Mutating a nanobody against a Providencia filamentous hemagglutinin domain protein

The target was a filamentous hemagglutinin N-terminal domain-containing protein from Providencia.

Target sequence: MILNEINSNSATTLNGMIEVAGGKAQVIVANASGITCNNCGFINTNRTTLTTGKVELANEGSIANYNVQQGKIAINGRLDTNSPTDLIARSVAINGI

Starting nanobody, numbered sequentially: QVQLVESGGGLVQPGGSLRLSCAASRSISDLDEVGWYRQAPGKERESVASHLSELLLRYADSVKGRFTISRDNAKNTVYLQMNSLKPEDTAVYYCTTYRYEDDERSWGQGTQVTVSS

A model of the two together, with the target as the first chain:
Amino acid sequence: MILNEINSNSATTLNGMIEVAGGKAQVIVANASGITCNNCGFINTNRTTLTTGKVELANEGSIANYNVQQGKIAINGRLDTNSPTDLIARSVAINGI
Amino acid sequence: QVQLVESGGGLVQPGGSLRLSCAASRSISDLDEVGWYRQAPGKERESVASHLSELLLRYADSVKGRFTISRDNAKNTVYLQMNSLKPEDTAVYYCTTYRYEDDERSWGQGTQVTVSS
């Protein structure tokens, strides 16, 4: 599991292809300030999660909860992935293909 | 603030290769994002390739499959291997870093890459 938890006042913008180096892994991108995908994609993932929630881990290191308080996810154009993909926010906008 | 020094630019023929280096003034293990942008004359600076984390890489569509980003944590150095270079790749290449804790982005001074016959 690769957890990319962003503590910023600015939303994360994802452009282009995002690749896991080495072995296939679950990827989580978390930013409470928002996430925007502008024709983005994921390669070499077994599960992809985009969330505006804070990630809460269980004692064994698995995901216990996503605590979503604010922020939006926007998908502008293509989200290209070959694995199960979660979008977890109070607001998700899907704009075009 | 992180100081960044790029090297490895130059003149190369189409189809050629170059390897860019970026030396950082602090441990790149302490940085959240490290990567490369480029700017051609009269154009806006654009993202090329980044480590979003040590194992999470981002490539622009225009360079995917031709460029490879890598890092050497012991040397505090980020690399960009550029293969199958095209005239459209001609630009000043900038190393950049970001640290979430400080909300701070740093830029190098750039290295010129020219792809021409």

All structures, and all calls on whether a mutation strengthened, weakened or preserved binding, were computed rather than measured.

The first candidate was L55V, in the binder's CDR2, where L55 made a backbone-to-backbone hydrogen bond with target A21. The variant was predicted to bind far worse than the starting design, and it could not be placed reliably on the target. Valine branches right beside the backbone, so it may have disfavored the local shape needed for that bond.

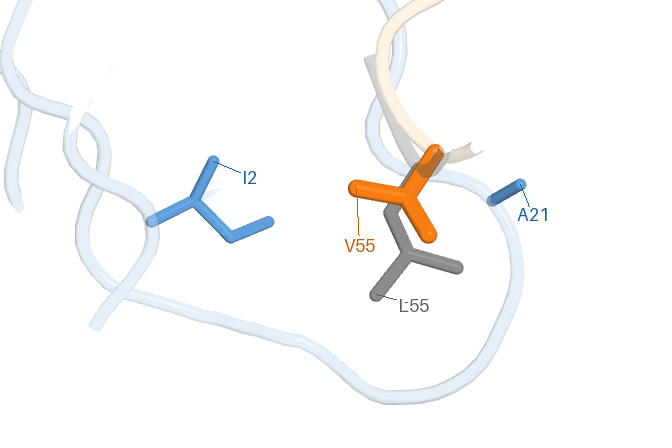
L55V near target I2 and A21, with the old side chain gray, the new one orange and target residues blue. Dashes in these pictures mark polar contacts in a single prediction; the text follows the consensus of the predictions, so the two can differ.

Next came L57W. Binder L57 shared a backbone hydrogen bond with target E19 and rested against A21. The mutation was predicted to be very detrimental relative to the running best, and no dependable pose emerged. The large indole ring probably could not fit there while the backbones stayed paired.

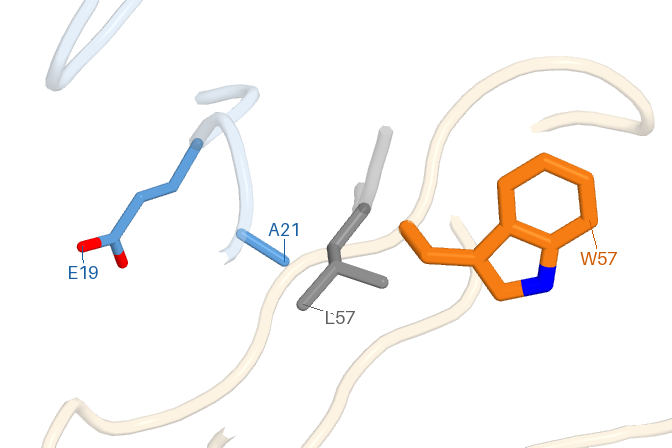
L57W with target E19 and A21.

L55W returned to the leucine whose backbone bonded to target A21. Introducing it decreased the predicted affinity and left the binding mode uncertain. Tryptophan, the largest side chain, may have been too bulky to accommodate here.

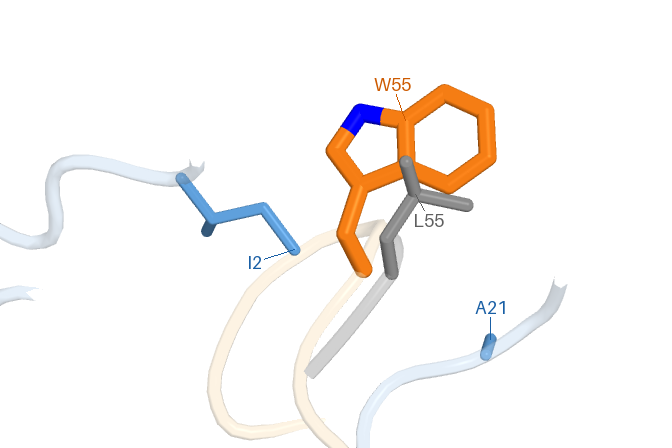
L55W with target I2 and A21.

R99K changed a CDR3 arginine that had no lasting contact with the target. The variant was predicted to bind about as well as the running best. Lysine made no consistent contact either, and keeping a positive charge away from the interface presumably disturbed little.

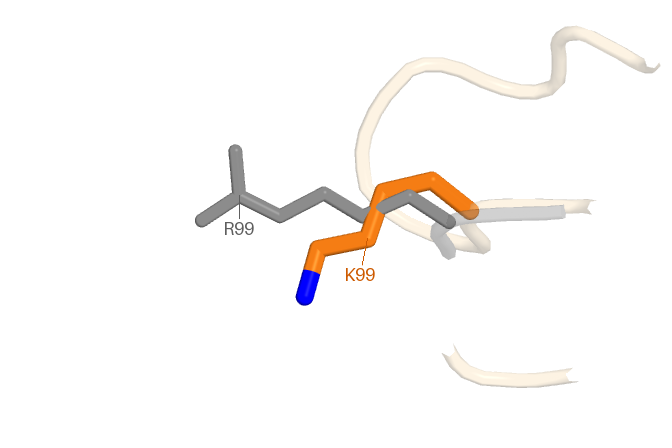
R99K, with no target residue close enough to show.

S53D replaced a CDR2 serine that only grazed target I2. It was predicted to be detrimental to binding, and the complex had no reliable pose. A charged carboxylate may have been costly to bring up against a hydrophobic isoleucine.

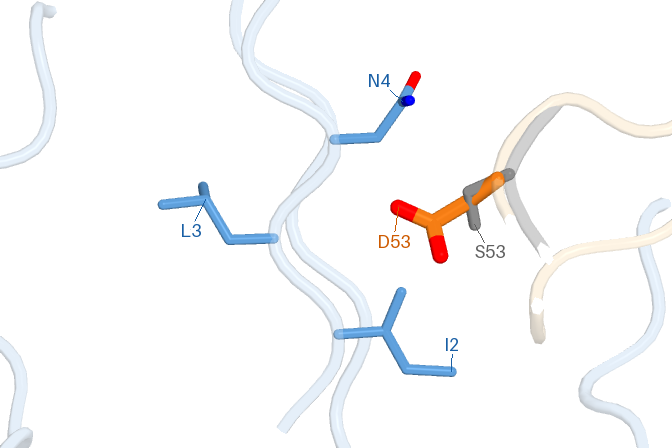
S53D with target I2, L3 and N4.

D103S altered a CDR3 aspartate in faint contact with S8, on a target loop. It lowered the predicted affinity, and the binder's placement became uncertain. So light a contact hardly explained the loss, though the carboxylate may have suited this polar loop or helped shape CDR3.

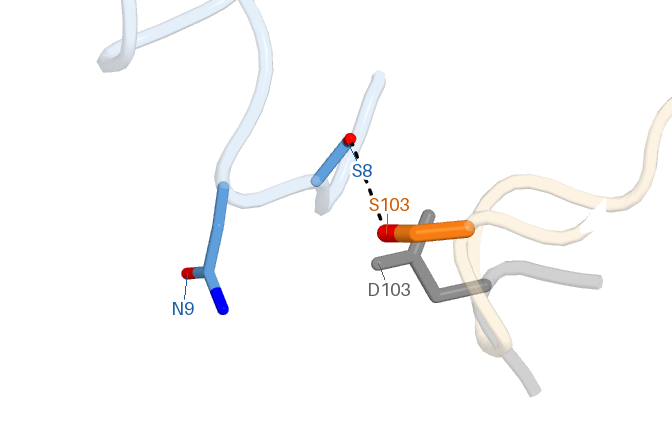
D103S with target S8 and N9.

L52Y changed a CDR2 leucine that lay against target I18. The variant was predicted to bind far worse, with no convincing arrangement of the complex. Tyrosine's longer, rigid ring and polar tip probably fitted poorly beside the isoleucine.

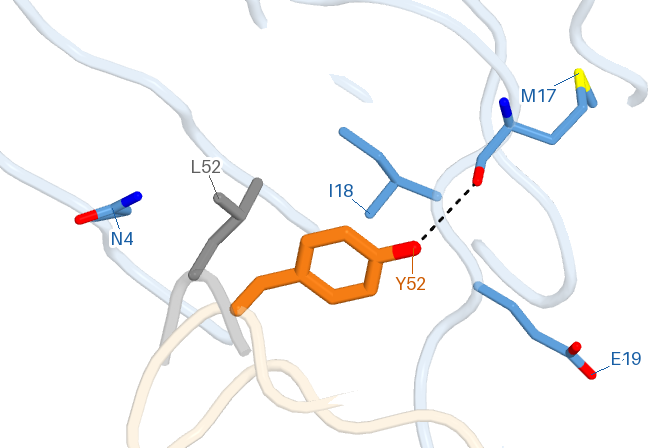
L52Y with target N4, M17, I18 and E19.

L31Y was in CDR1, where the leucine had no persistent target contact. It was predicted to be beneficial and became the running best. The tyrosine also stayed clear of the target, but binder K64 gained packing against target I43, while binder L52 lost its contact with I18. Any benefit was presumably indirect, and the contacts did not reveal its cause.

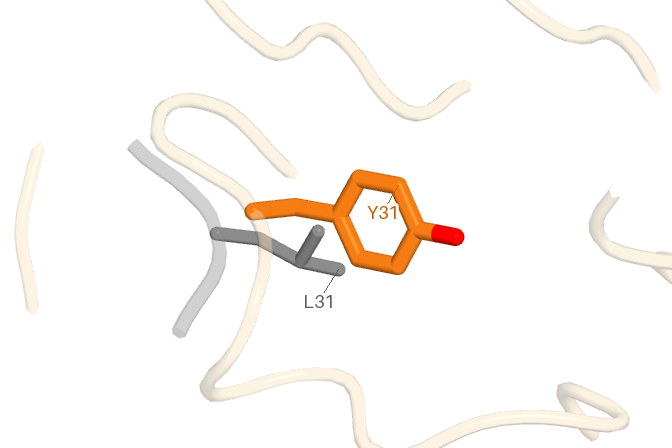
L31Y, with no target residue near enough to draw.

On the L31Y background, E101P replaced a CDR3 glutamate that did not regularly touch the target. It reduced the predicted affinity. The proline just brushed target N7, and its ring may have restricted the loop next to binder Y100, which had packed against target I6 in the starting design.

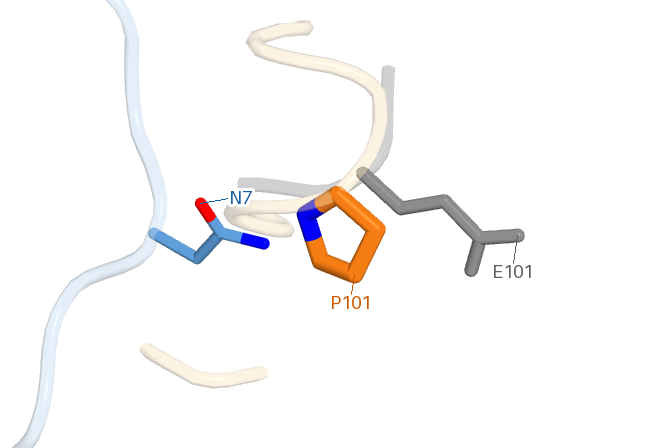
E101P with target N7.

D103T was tried next, with the aspartate lightly touching target S8 and S10. The variant was predicted to bind far worse and yielded no trustworthy pose. As with serine, a short, neutral hydroxyl side chain apparently could not stand in for the carboxylate.

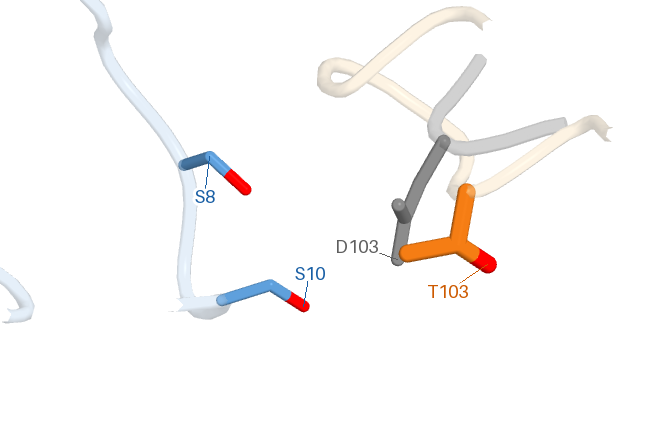
D103T with target S8 and S10.

R58F changed a CDR2 arginine that hydrogen-bonded to the backbone of target T13 and packed against I18. It was predicted to help binding, making L31Y+R58F the running best. The phenylalanine lay against target N15 and G16. Glycine leaves its backbone exposed, and a flat ring covering that surface probably outweighed the lost hydrogen bond.

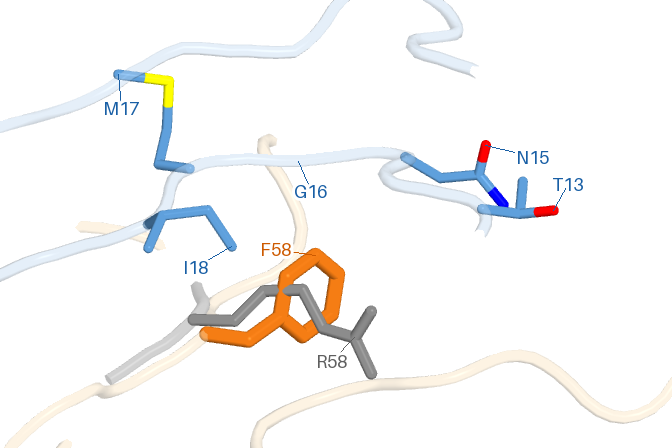
R58F with target T13, N15, G16, M17 and I18.

L55N put a polar side chain on the residue whose backbone bonded to target A21. It left the predicted affinity about unchanged, and the running best stood. Asparagine kept the same bond, suggesting that this position needed a suitable backbone shape more than hydrophobicity.

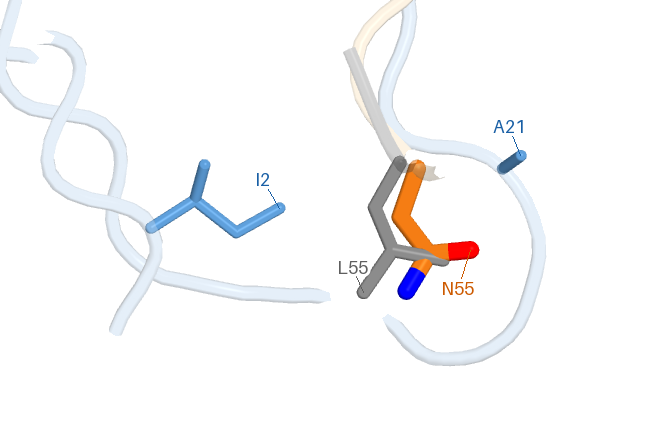
L55N with target I2 and A21.

F58D replaced the ring resting on target N15 and G16. The variant was predicted to bind far worse. Aspartate touched I18 but lost both of the ring's contacts. Unlike arginine or phenylalanine, it offered little packing surface, and its negative charge was probably costly to bury.

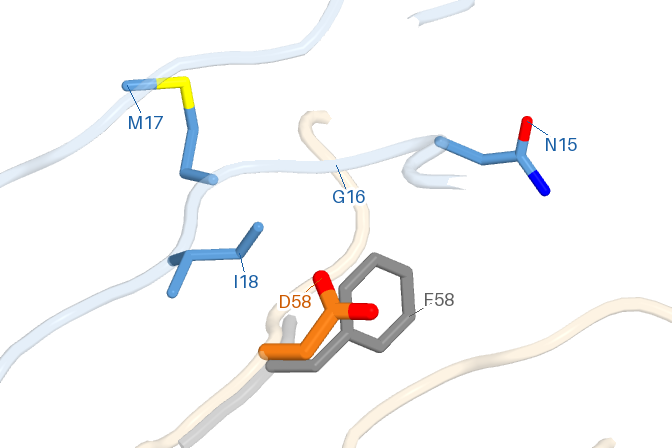
F58D with target N15, G16, M17 and I18.

Y100R changed the CDR3 tyrosine that packed against target I6. It was predicted to be roughly neutral and was not kept. The arginine formed a salt bridge with target E5 and packed against E5 and N7. Elsewhere, binder L52 gained a backbone hydrogen bond to target N4, binder Y98 took over the I6 contact, and binder D103 settled against S8, while binder L57 lost its packing on A21. The gains and losses apparently cancelled, so a new salt bridge did not guarantee progress.

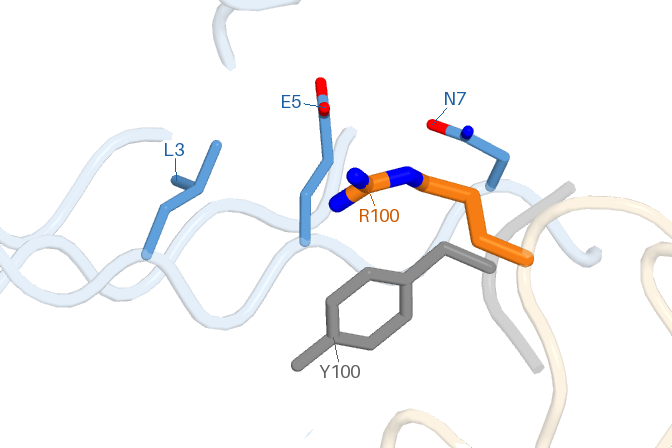
Y100R with target L3, E5 and N7, with the old binder laid onto the new pose.

Y98K replaced a CDR3 tyrosine that hydrogen-bonded to target S8. It increased the predicted affinity, and L31Y+R58F+Y98K became the running best. The lysine only skimmed S8, and binder D103 now hydrogen-bonded to that serine instead. Removing the ring may have let the aspartate, a strong acceptor, take up a better position.

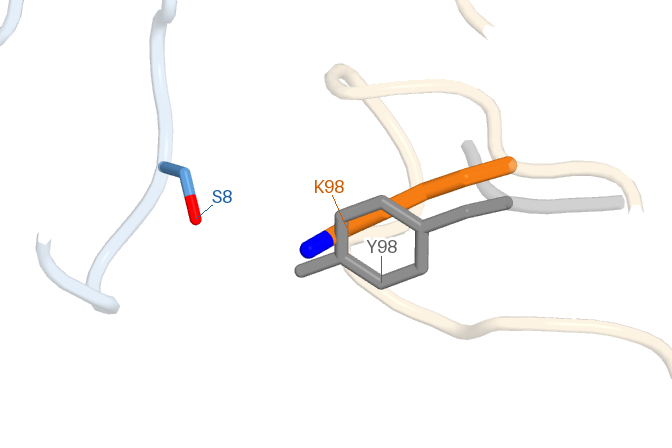
Y98K with target S8.

D103T was tested on this background, where the aspartate held the hydrogen bond to target S8. The variant was predicted to bind worse. Threonine lost that bond and only grazed N9, and binder F58 lost a contact it had with I18 in the running best. The missing bond probably contributed, although replacing D103 had also been unfavorable before it formed.

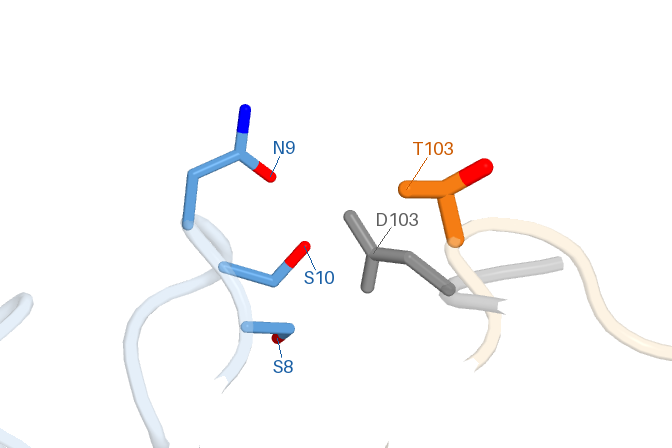
D103T with target S8, N9 and S10.

L55F placed an aromatic ring on the residue whose backbone bonded to target A21. It was predicted to be about neutral and was not carried forward. The bond survived, as it had with asparagine. Both resemble leucine in branching one carbon further out than valine, and both are smaller than tryptophan. That could explain the pattern, though valine and tryptophan were tested on an earlier background.

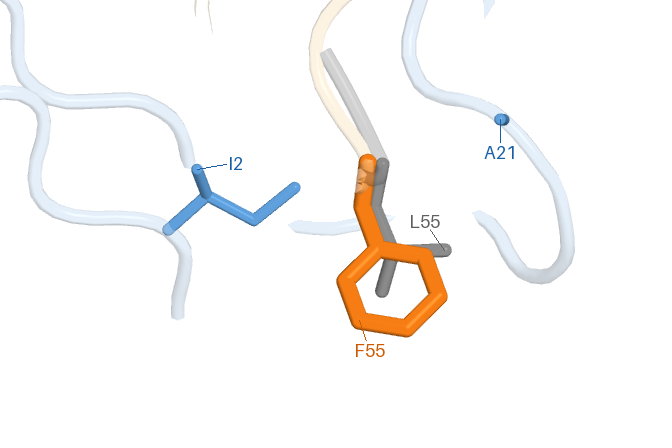
L55F with target I2 and A21.

L57P changed the leucine that bonded to the backbone of target E19 and packed against A21. It sharply decreased the predicted affinity, and no reliable pose was found. Proline has no backbone NH and fits strands poorly, so it probably broke the pairing that tryptophan may have disrupted through bulk.

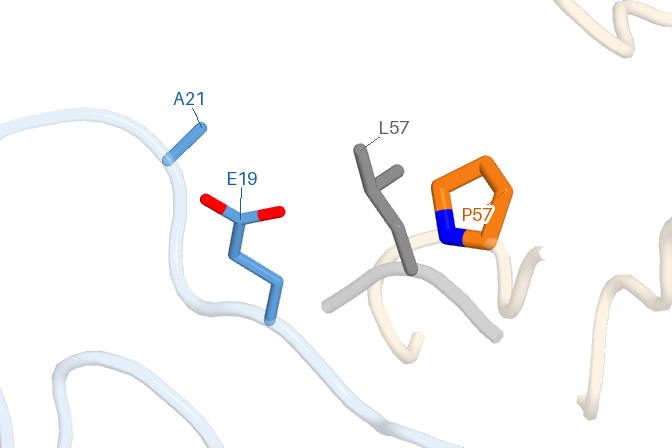
L57P with target E19 and A21.

The best design overall was L31Y+R58F+Y98K. It was predicted to bind far better than the starting nanobody, though its modelled interface was only moderately confident.

Final sequence: QVQLVESGGGLVQPGGSLRLSCAASRSISDYDEVGWYRQAPGKERESVASHLSELLLFYADSVKGRFTISRDNAKNTVYLQMNSLKPEDTAVYYCTTKRYEDDERSWGQGTQVTVSS

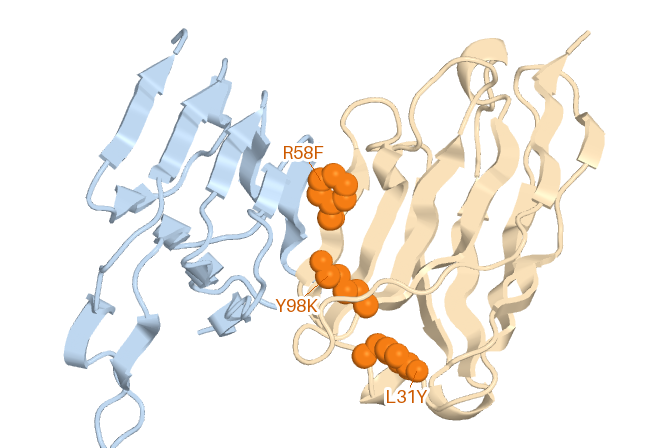
The final complex, with the target pale blue, the binder pale orange and side chains that differ from the start as orange spheres.

The predictions favored a binder whose CDR2 ran along the target like an extra strand, with binder L55, L57 and Y59 making backbone hydrogen bonds to target A21, E19 and M17, respectively. Position 55 accepted leucine, asparagine or phenylalanine, position 57 did best with leucine, and position 58 favored a flat aromatic ring over target N15, G16 and I18. Binder L56 packed against target I2, N4, I18 and V27, while framework K64 formed a salt bridge with E19 and leaned on M17 and I43. L56, Y59 and K64 were never mutated, so their preferences remained untested.

In CDR3, the predictions favored aspartate at 103 to hydrogen-bond with target S8, with lysine rather than tyrosine at 98. Position 100 could be tyrosine against target I6 or arginine against E5. Tyrosine at 31 in CDR1 helped without a direct contact.

Most of what the predictions disfavored probably crowded or distorted the CDR2 pairing: tyrosine at 52, valine or tryptophan at 55, and tryptophan or proline at 57. They also argued against aspartate at 53 or 58, proline at 101, and serine or threonine at 103.